Interviewer: What surface does the binder cover?

Designer: A largely helical face of a Caenorhabditis DUF19 domain-containing protein, rich in lysine, arginine and histidine, with some exposed hydrophobic side chains. Every structure and effect we discuss is computed, not measured.

Interviewer: The target's sequence is: MGTIRWIVAVLGLMIGLKTISSETSPFCDDYIRCMEQLEIKQHECLALDKNIRLRSSDSCSRQKWDKKLELNALHMRRAEVARDCVQKNHQDAMLAESTLDEETRKTCTSLHDKFQFAKGFTSEESTTSSGSRKKRSVKRNKRDAKKSSNSKATECRNAAKLWHKQCSALAKCCPLVEDCKQSTAEIMDQIYEGRHKLHDMHVNNCI

The 78-residue starting minibinder is: MSSFFELFFDDDDDEELYEELKEEYLNGGPYSPESEQEAVEKVMNSKLGKRLQKEYGMTPDFVFLMLESLAKQIELDL

This is the structural model for those sequences.
Amino acid sequence: MGTIRWIVAVLGLMIGLKTISSETSPFCDDYIRCMEQLEIKQHECLALDKNIRLRSSDSCSRQKWDKKLELNALHMRRAEVARDCVQKNHQDAMLAESTLDEETRKTCTSLHDKFQFAKGFTSEESTTSSGSRKKRSVKRNKRDAKKSSNSKATECRNAAKLWHKQCSALAKCCPLVEDCKQSTAEIMDQIYEGRHKLHDMHVNNCI
Amino acid sequence: MSSFFELFFDDDDDEELYEELKEEYLNGGPYSPESEQEAVEKVMNSKLGKRLQKEYGMTPDFVFLMLESLAKQIELDL
């Protein structure tokens, strides 16, 4: 009796949510998804740096690493706040997208299609300039282990740069990104302060 | 796959600007709101910036995102 009505009500809510979601701008949705992936990737890259720095046991490198974690958390929060602003204003997103001129809309459609193939850029094969294919391998075991760790961190940073480039290009196709820029101003102030502290630690060798 | 700016380089002047910005960050210290706005204006007034504005319709806000990408790369390497 009540169970059947409850199941129907839940299914109705999920269908309604899909209908509402289908009214959002595909360009703003791409930006939101892109920023989520960028944030995940940047966190992975910092974890790789931690492992390298902690193994060196350098005290100043550890202190700088802790500050880098704080800065990364601020960058992630800035991206979250900006993303939430875009999502909160979905109705305005559709209206703003309708104001894109025809030439801009064509460019954004091309960017949308181009970034859908980003799967091809995430190949597991290294695209670094190590064209030697490890034919020259003197002292290979120790250097290879160390290079493999640094190579993973370098590959991670390069992937994060690609995501950042994609997200920056997609941002111009979602006019709400500009309108939501002010919502991050306080977090940007904290980022500026944290950068100065990290720089001071680096220059003073943590003294 | 290196810096974000390299996607848009046409000549050595573009690369020289990028290295100048990078060196200024490393030697002069991290951006403040004021110094980052000055860097945005420097890029917008450069040969690269004028080309980006003309060919891609890039605004100062997009240049700001490029500089934020540069800053984040430097932060990771400190």

Take E to N at position 68. Binder E68 forms a salt bridge with target R195. Would this be a predicted step backward?

Designer: Yes, a large one. The mutant has no reliable docked structure. Losing the charge pair probably costs too much in this setting.

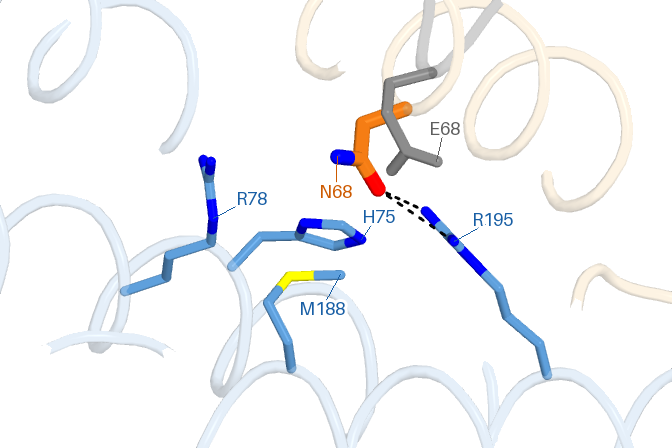
E to N at position 68 near target R78, M188 and R195, with the old side chain gray, the new orange and target residues blue. Only one of the repeated predictions is pictured each time, with dashes for its possible hydrogen bonds; the text counts only contacts that most of the models share.

Interviewer: Next come L to H at position 7, L to V at 26 and E to D at 36. L7 rests against target K165, L26 grazes H199, and E36 packs and hydrogen-bonds with Y192. Is weaker binding predicted?

Designer: Yes, weaker binding is predicted. The binder shifts, and V26 gains a backbone hydrogen bond to target H199, but H7 has no steady partner and D36 hardly reaches Y192. Shortening that acid may contribute, though no edit is isolated.

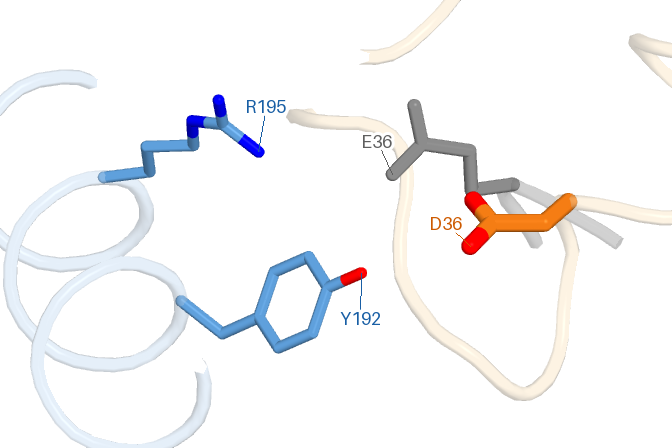
E to D at position 36, with target Y192 and R195.

Interviewer: Binder K72 hydrogen-bonds to target Q42 and lies against H75. Sort K to N at position 72 by its predicted effect: stronger, weaker or no change?

Designer: Much weaker, by prediction, with no dependable pose. Asparagine probably lacks the reach to replace lysine's contacts.

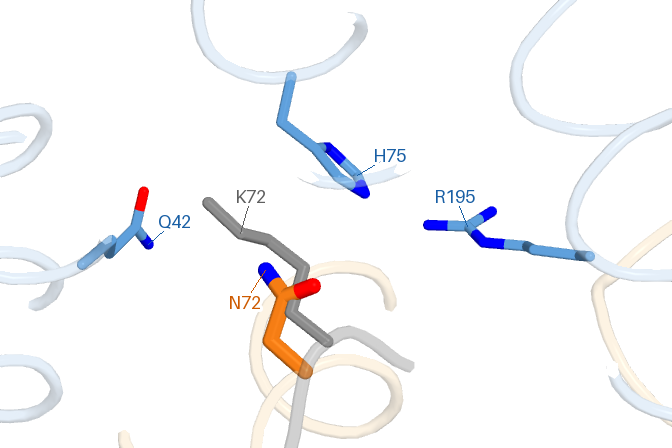
K to N at position 72, overlaid on the earlier pose, with target Q42 and H75.

Interviewer: Now S to M at position 2, E to I at 68 and L to R at 78. S2 has a backbone hydrogen bond to target K161, E68 pairs with R195, and L78 packs against L198 and H202, with a backbone bond to K64. Does the modelled association weaken or strengthen?

Designer: It weakens sharply in the model, leaving no trustworthy placement. Isoleucine cannot pair with target R195, and arginine brings charge to a hydrophobic contact; either could matter.

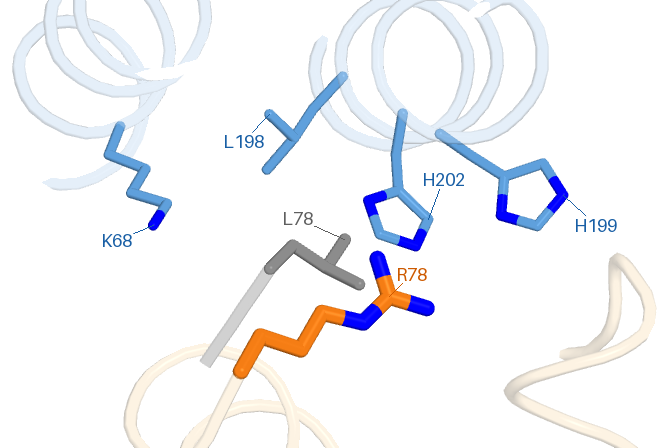
L to R at position 78, overlaid on the earlier pose, with target L198, H199 and H202.

Interviewer: Binder P30, in a loop, nestles against target R195, H196 and H199. Would P to Q at position 30 be a step backward?

Designer: Yes, predicted binding worsens greatly and docking becomes uncertain. Proline's ring likely both stiffens the loop and supplies a compact packing surface.

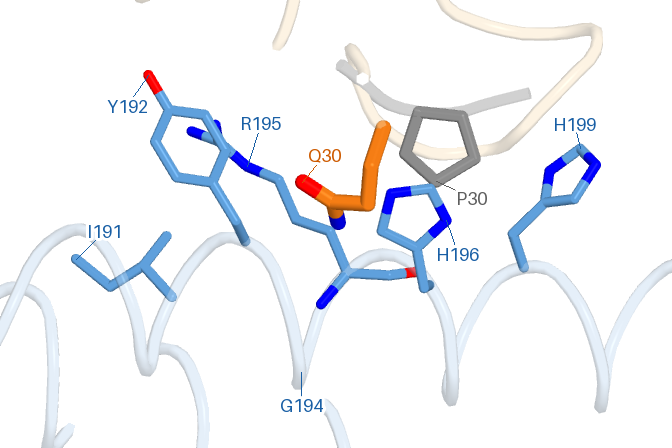
P to Q at position 30, overlaid on the earlier pose, with target R195, H196 and H199.

Interviewer: Consider F to T at position 4, G to P at 29 and A to G at 71. F4 leans on target K165, while G29 brushes H199 and A71 brushes R195. Is this mutant predicted to bind less well?

Designer: Yes, that is expected, and no convincing pose emerges. Proline could distort the loop and glycine could loosen the helix, but I cannot separate the three edits.

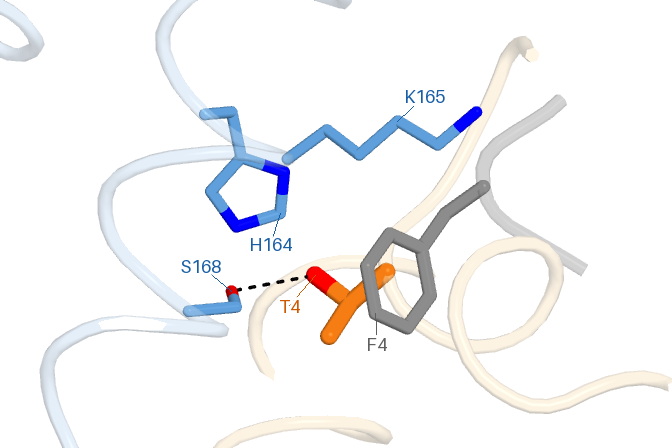
F to T at position 4, with target H164, K165 and S168.

Interviewer: Binder S32 only skims target Y192 and H196. Which bin for S to L at position 32?

Designer: A far weaker predicted binder, without a settled pose. Such faint contacts don't explain it; perhaps leucine crowds the loop.

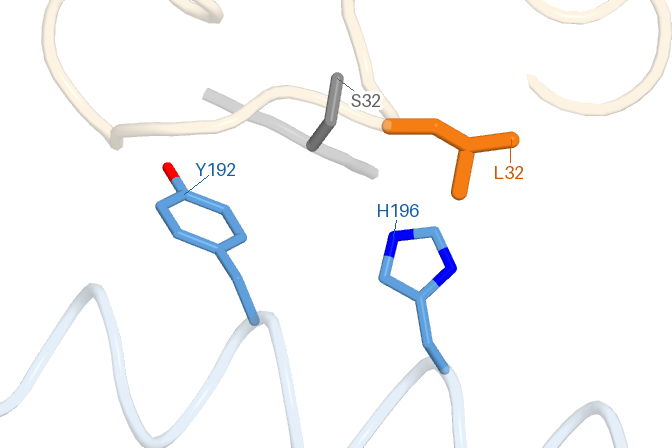
S to L at position 32, overlaid on the earlier pose, with target Y192 and H196.

Interviewer: What about Y to I at position 25, Y to H at 56 and E to R at 75? Y25 grazes target R195, Y56 grazes K172, and E75 packs against L198 and salt-bridges to R195. Is the computed association strengthened or weakened?

Designer: Greatly weakened, the model predicts, and it cannot place the binder reliably. Arginine facing target R195 suggests repulsion, though the lost tyrosines may matter too.

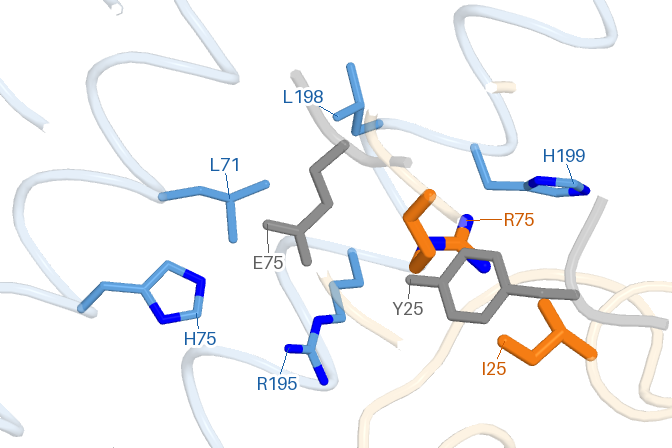
E to R at position 75 and Y to I at 25, overlaid on the earlier pose, with target R195, L198 and H199.

Interviewer: Take P to D at position 30, E to I at 36 and E to Y at 75. These residues meet target H196, Y192 and R195 respectively, among others. A step backward?

Designer: A large predicted one, again with uncertain docking. The proline, a hydrogen bond and a salt bridge's acid disappear together, plausibly undermining that whole patch.

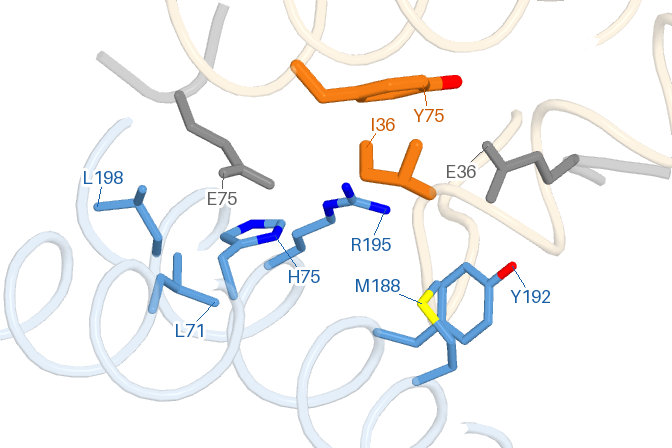
E to Y at position 75 and E to I at 36, overlaid on the earlier pose, with target Y192, R195 and L198.

Interviewer: Binder L7 packs against target K165. Is weaker binding predicted for L to A at position 7?

Designer: No, better binding is predicted, and this becomes the best design so far. A7 sits against target R157 and K161. Binder F8 gains packing on H164, while G57 and L78 gain backbone hydrogen bonds to K172 and H202. The smaller side chain apparently lets the binder resettle.

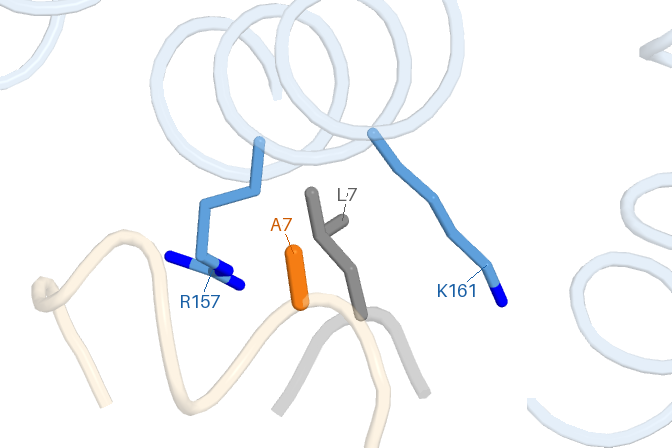
L to A at position 7, the old binder overlaid on the new pose, with target R157 and K161.

Interviewer: Keeping A7, add L to Q at position 26, L to M at 76 and L to F at 78. L26 skims target H199, L76 packs against L46 and I52, and L78 against L198 and H202. Which bin?

Designer: Much weaker than the best design so far, by prediction, with no credible pose. The two terminal leucines may fit by shape as well as hydrophobicity, but neither is tested alone.

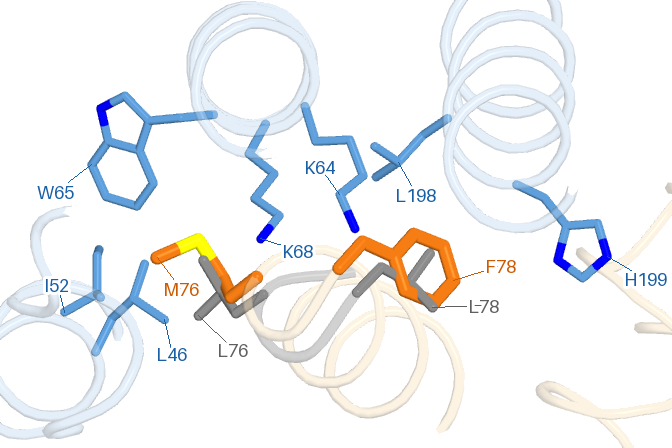
L to F at position 78 and L to M at 76, overlaid on the earlier pose, with target L46, I52 and L198.

Interviewer: Now S to N at position 32, E to K at 36 and K to R at 72. S32 brushes target Y192, E36 bonds to Y192 and R195, and K72 lies against H75. What happens to the association?

Designer: It weakens greatly in the prediction, and the binder docks differently. R72 bonds to target E39, Q42 and H75, N32 still makes only glancing contact, and K36 has no steady partner. Reversing the charge beside R195 may outweigh those new bonds.

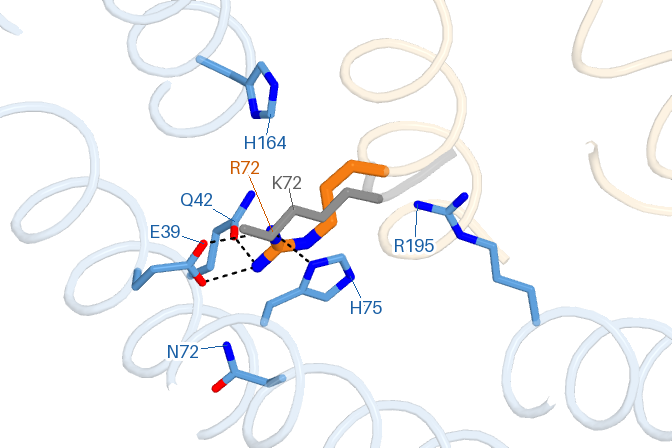
K to R at position 72, the old binder overlaid on the new pose, with target E39, Q42 and H75.

Interviewer: With A7 present, binder E68 still pairs with target R195. Would E to N at position 68 be a step backward here?

Designer: Yes, predicted binding falls steeply, with no reliable pose. This background also seems to depend on that salt bridge.

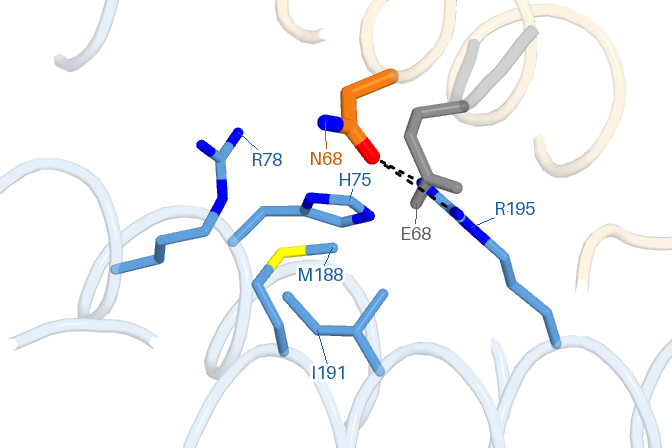
E to N at position 68, with target R78, M188 and R195.

Interviewer: Consider F to E at position 4, L to E at 65 and E to D at 75. F4 packs against target L38, Q42, A160 and H164; L65 grazes M35, R78 and H164; E75 contacts L71, L198 and R195. Is this mutant expected to bind less well?

Designer: No, better binding is expected, so all three carry forward. E65 forms salt bridges with target R78 and K181. D75 keeps the R195 bridge and hydrogen-bonds to H199, while E4 has no steady contact. The binder shifts, losing some packing from A7 and F8 but settling Y25 against target H199. Acids plausibly suit this basic surface, though no edit earns the credit alone.

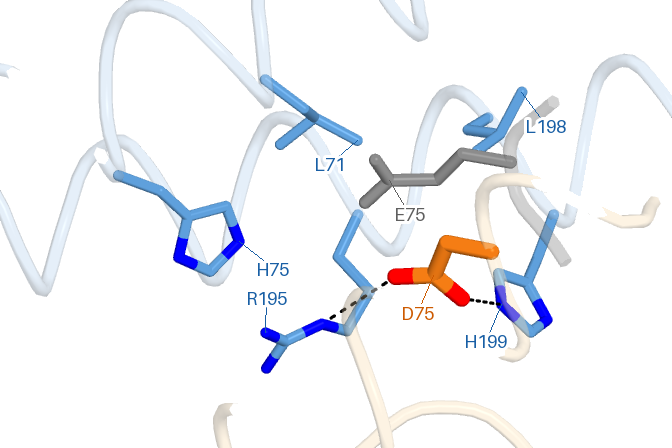
E to D at position 75, with target R195, L198 and H199.

Interviewer: On that design, sort F to A at position 9, P to K at 33 and E to N at 68. F9 has no steady contact, P33 rests on target Y192, and E68 packs against M188 and pairs with R195.

Designer: A stronger predicted binder, and all three stay. A9 remains unengaged, K33 packs on target Y192, and N68 keeps M188 while hydrogen-bonding to R195. As the pose shifts, binder E6 pairs with target K165 and F8 meets K172, though E65 loses K181. Asparagine failed twice alone, so the surrounding edits probably make it tolerable, perhaps because nearby E65 now supplies an acid.

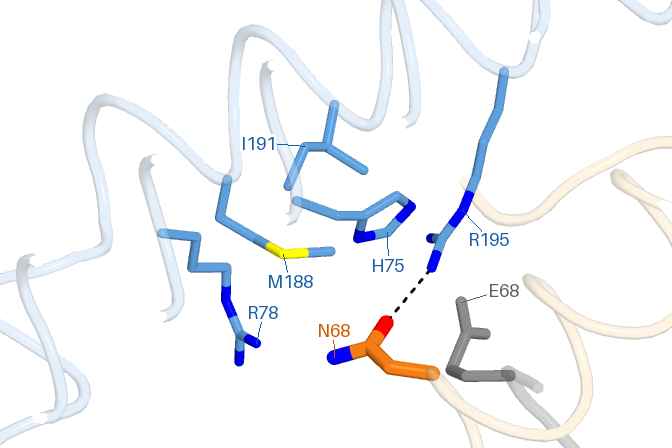
E to N at position 68, with target M188, I191 and R195.

Interviewer: Which design is best overall?

Designer: That one, with a confidently modelled interface and far better predicted binding than the start: MSSEFEAFADDDDDEELYEELKEEYLNGGPYSKESEQEAVEKVMNSKLGKRLQKEYGMTPDFVFEMLNSLAKQIDLDL

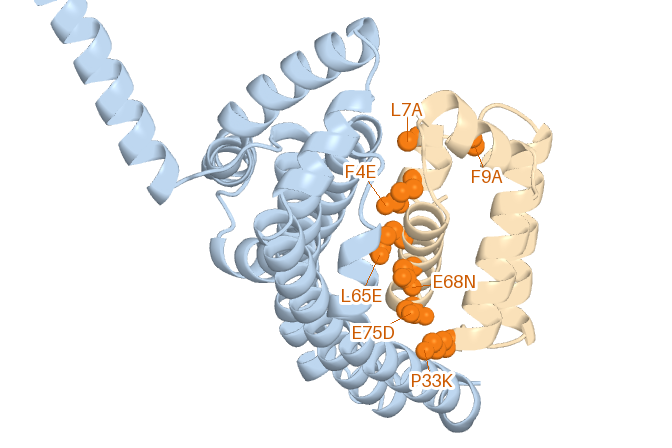
The final complex, with the target pale blue, the binder pale orange and changed side chains as orange spheres.

Interviewer: What does this target want from a binder?

Designer: The predictions favor acids facing its basic residues: binder E36 and D75 at target R195, E65 at R78, D61 at K181 and E6 at K165. They favor binder P30 against target H196 and H199, K72 reaching E39 and Q42, and leucines at binder positions 76 and 78 against target L46 and L198. Small side chains suit binder positions 7 and 32.

They disfavor replacing P30 or shortening K72 and, on evidence from combined edits, positive charge at binder positions 36 or 75. At binder position 68, they favor a polar partner for target R195, with asparagine acceptable only alongside the other retained edits.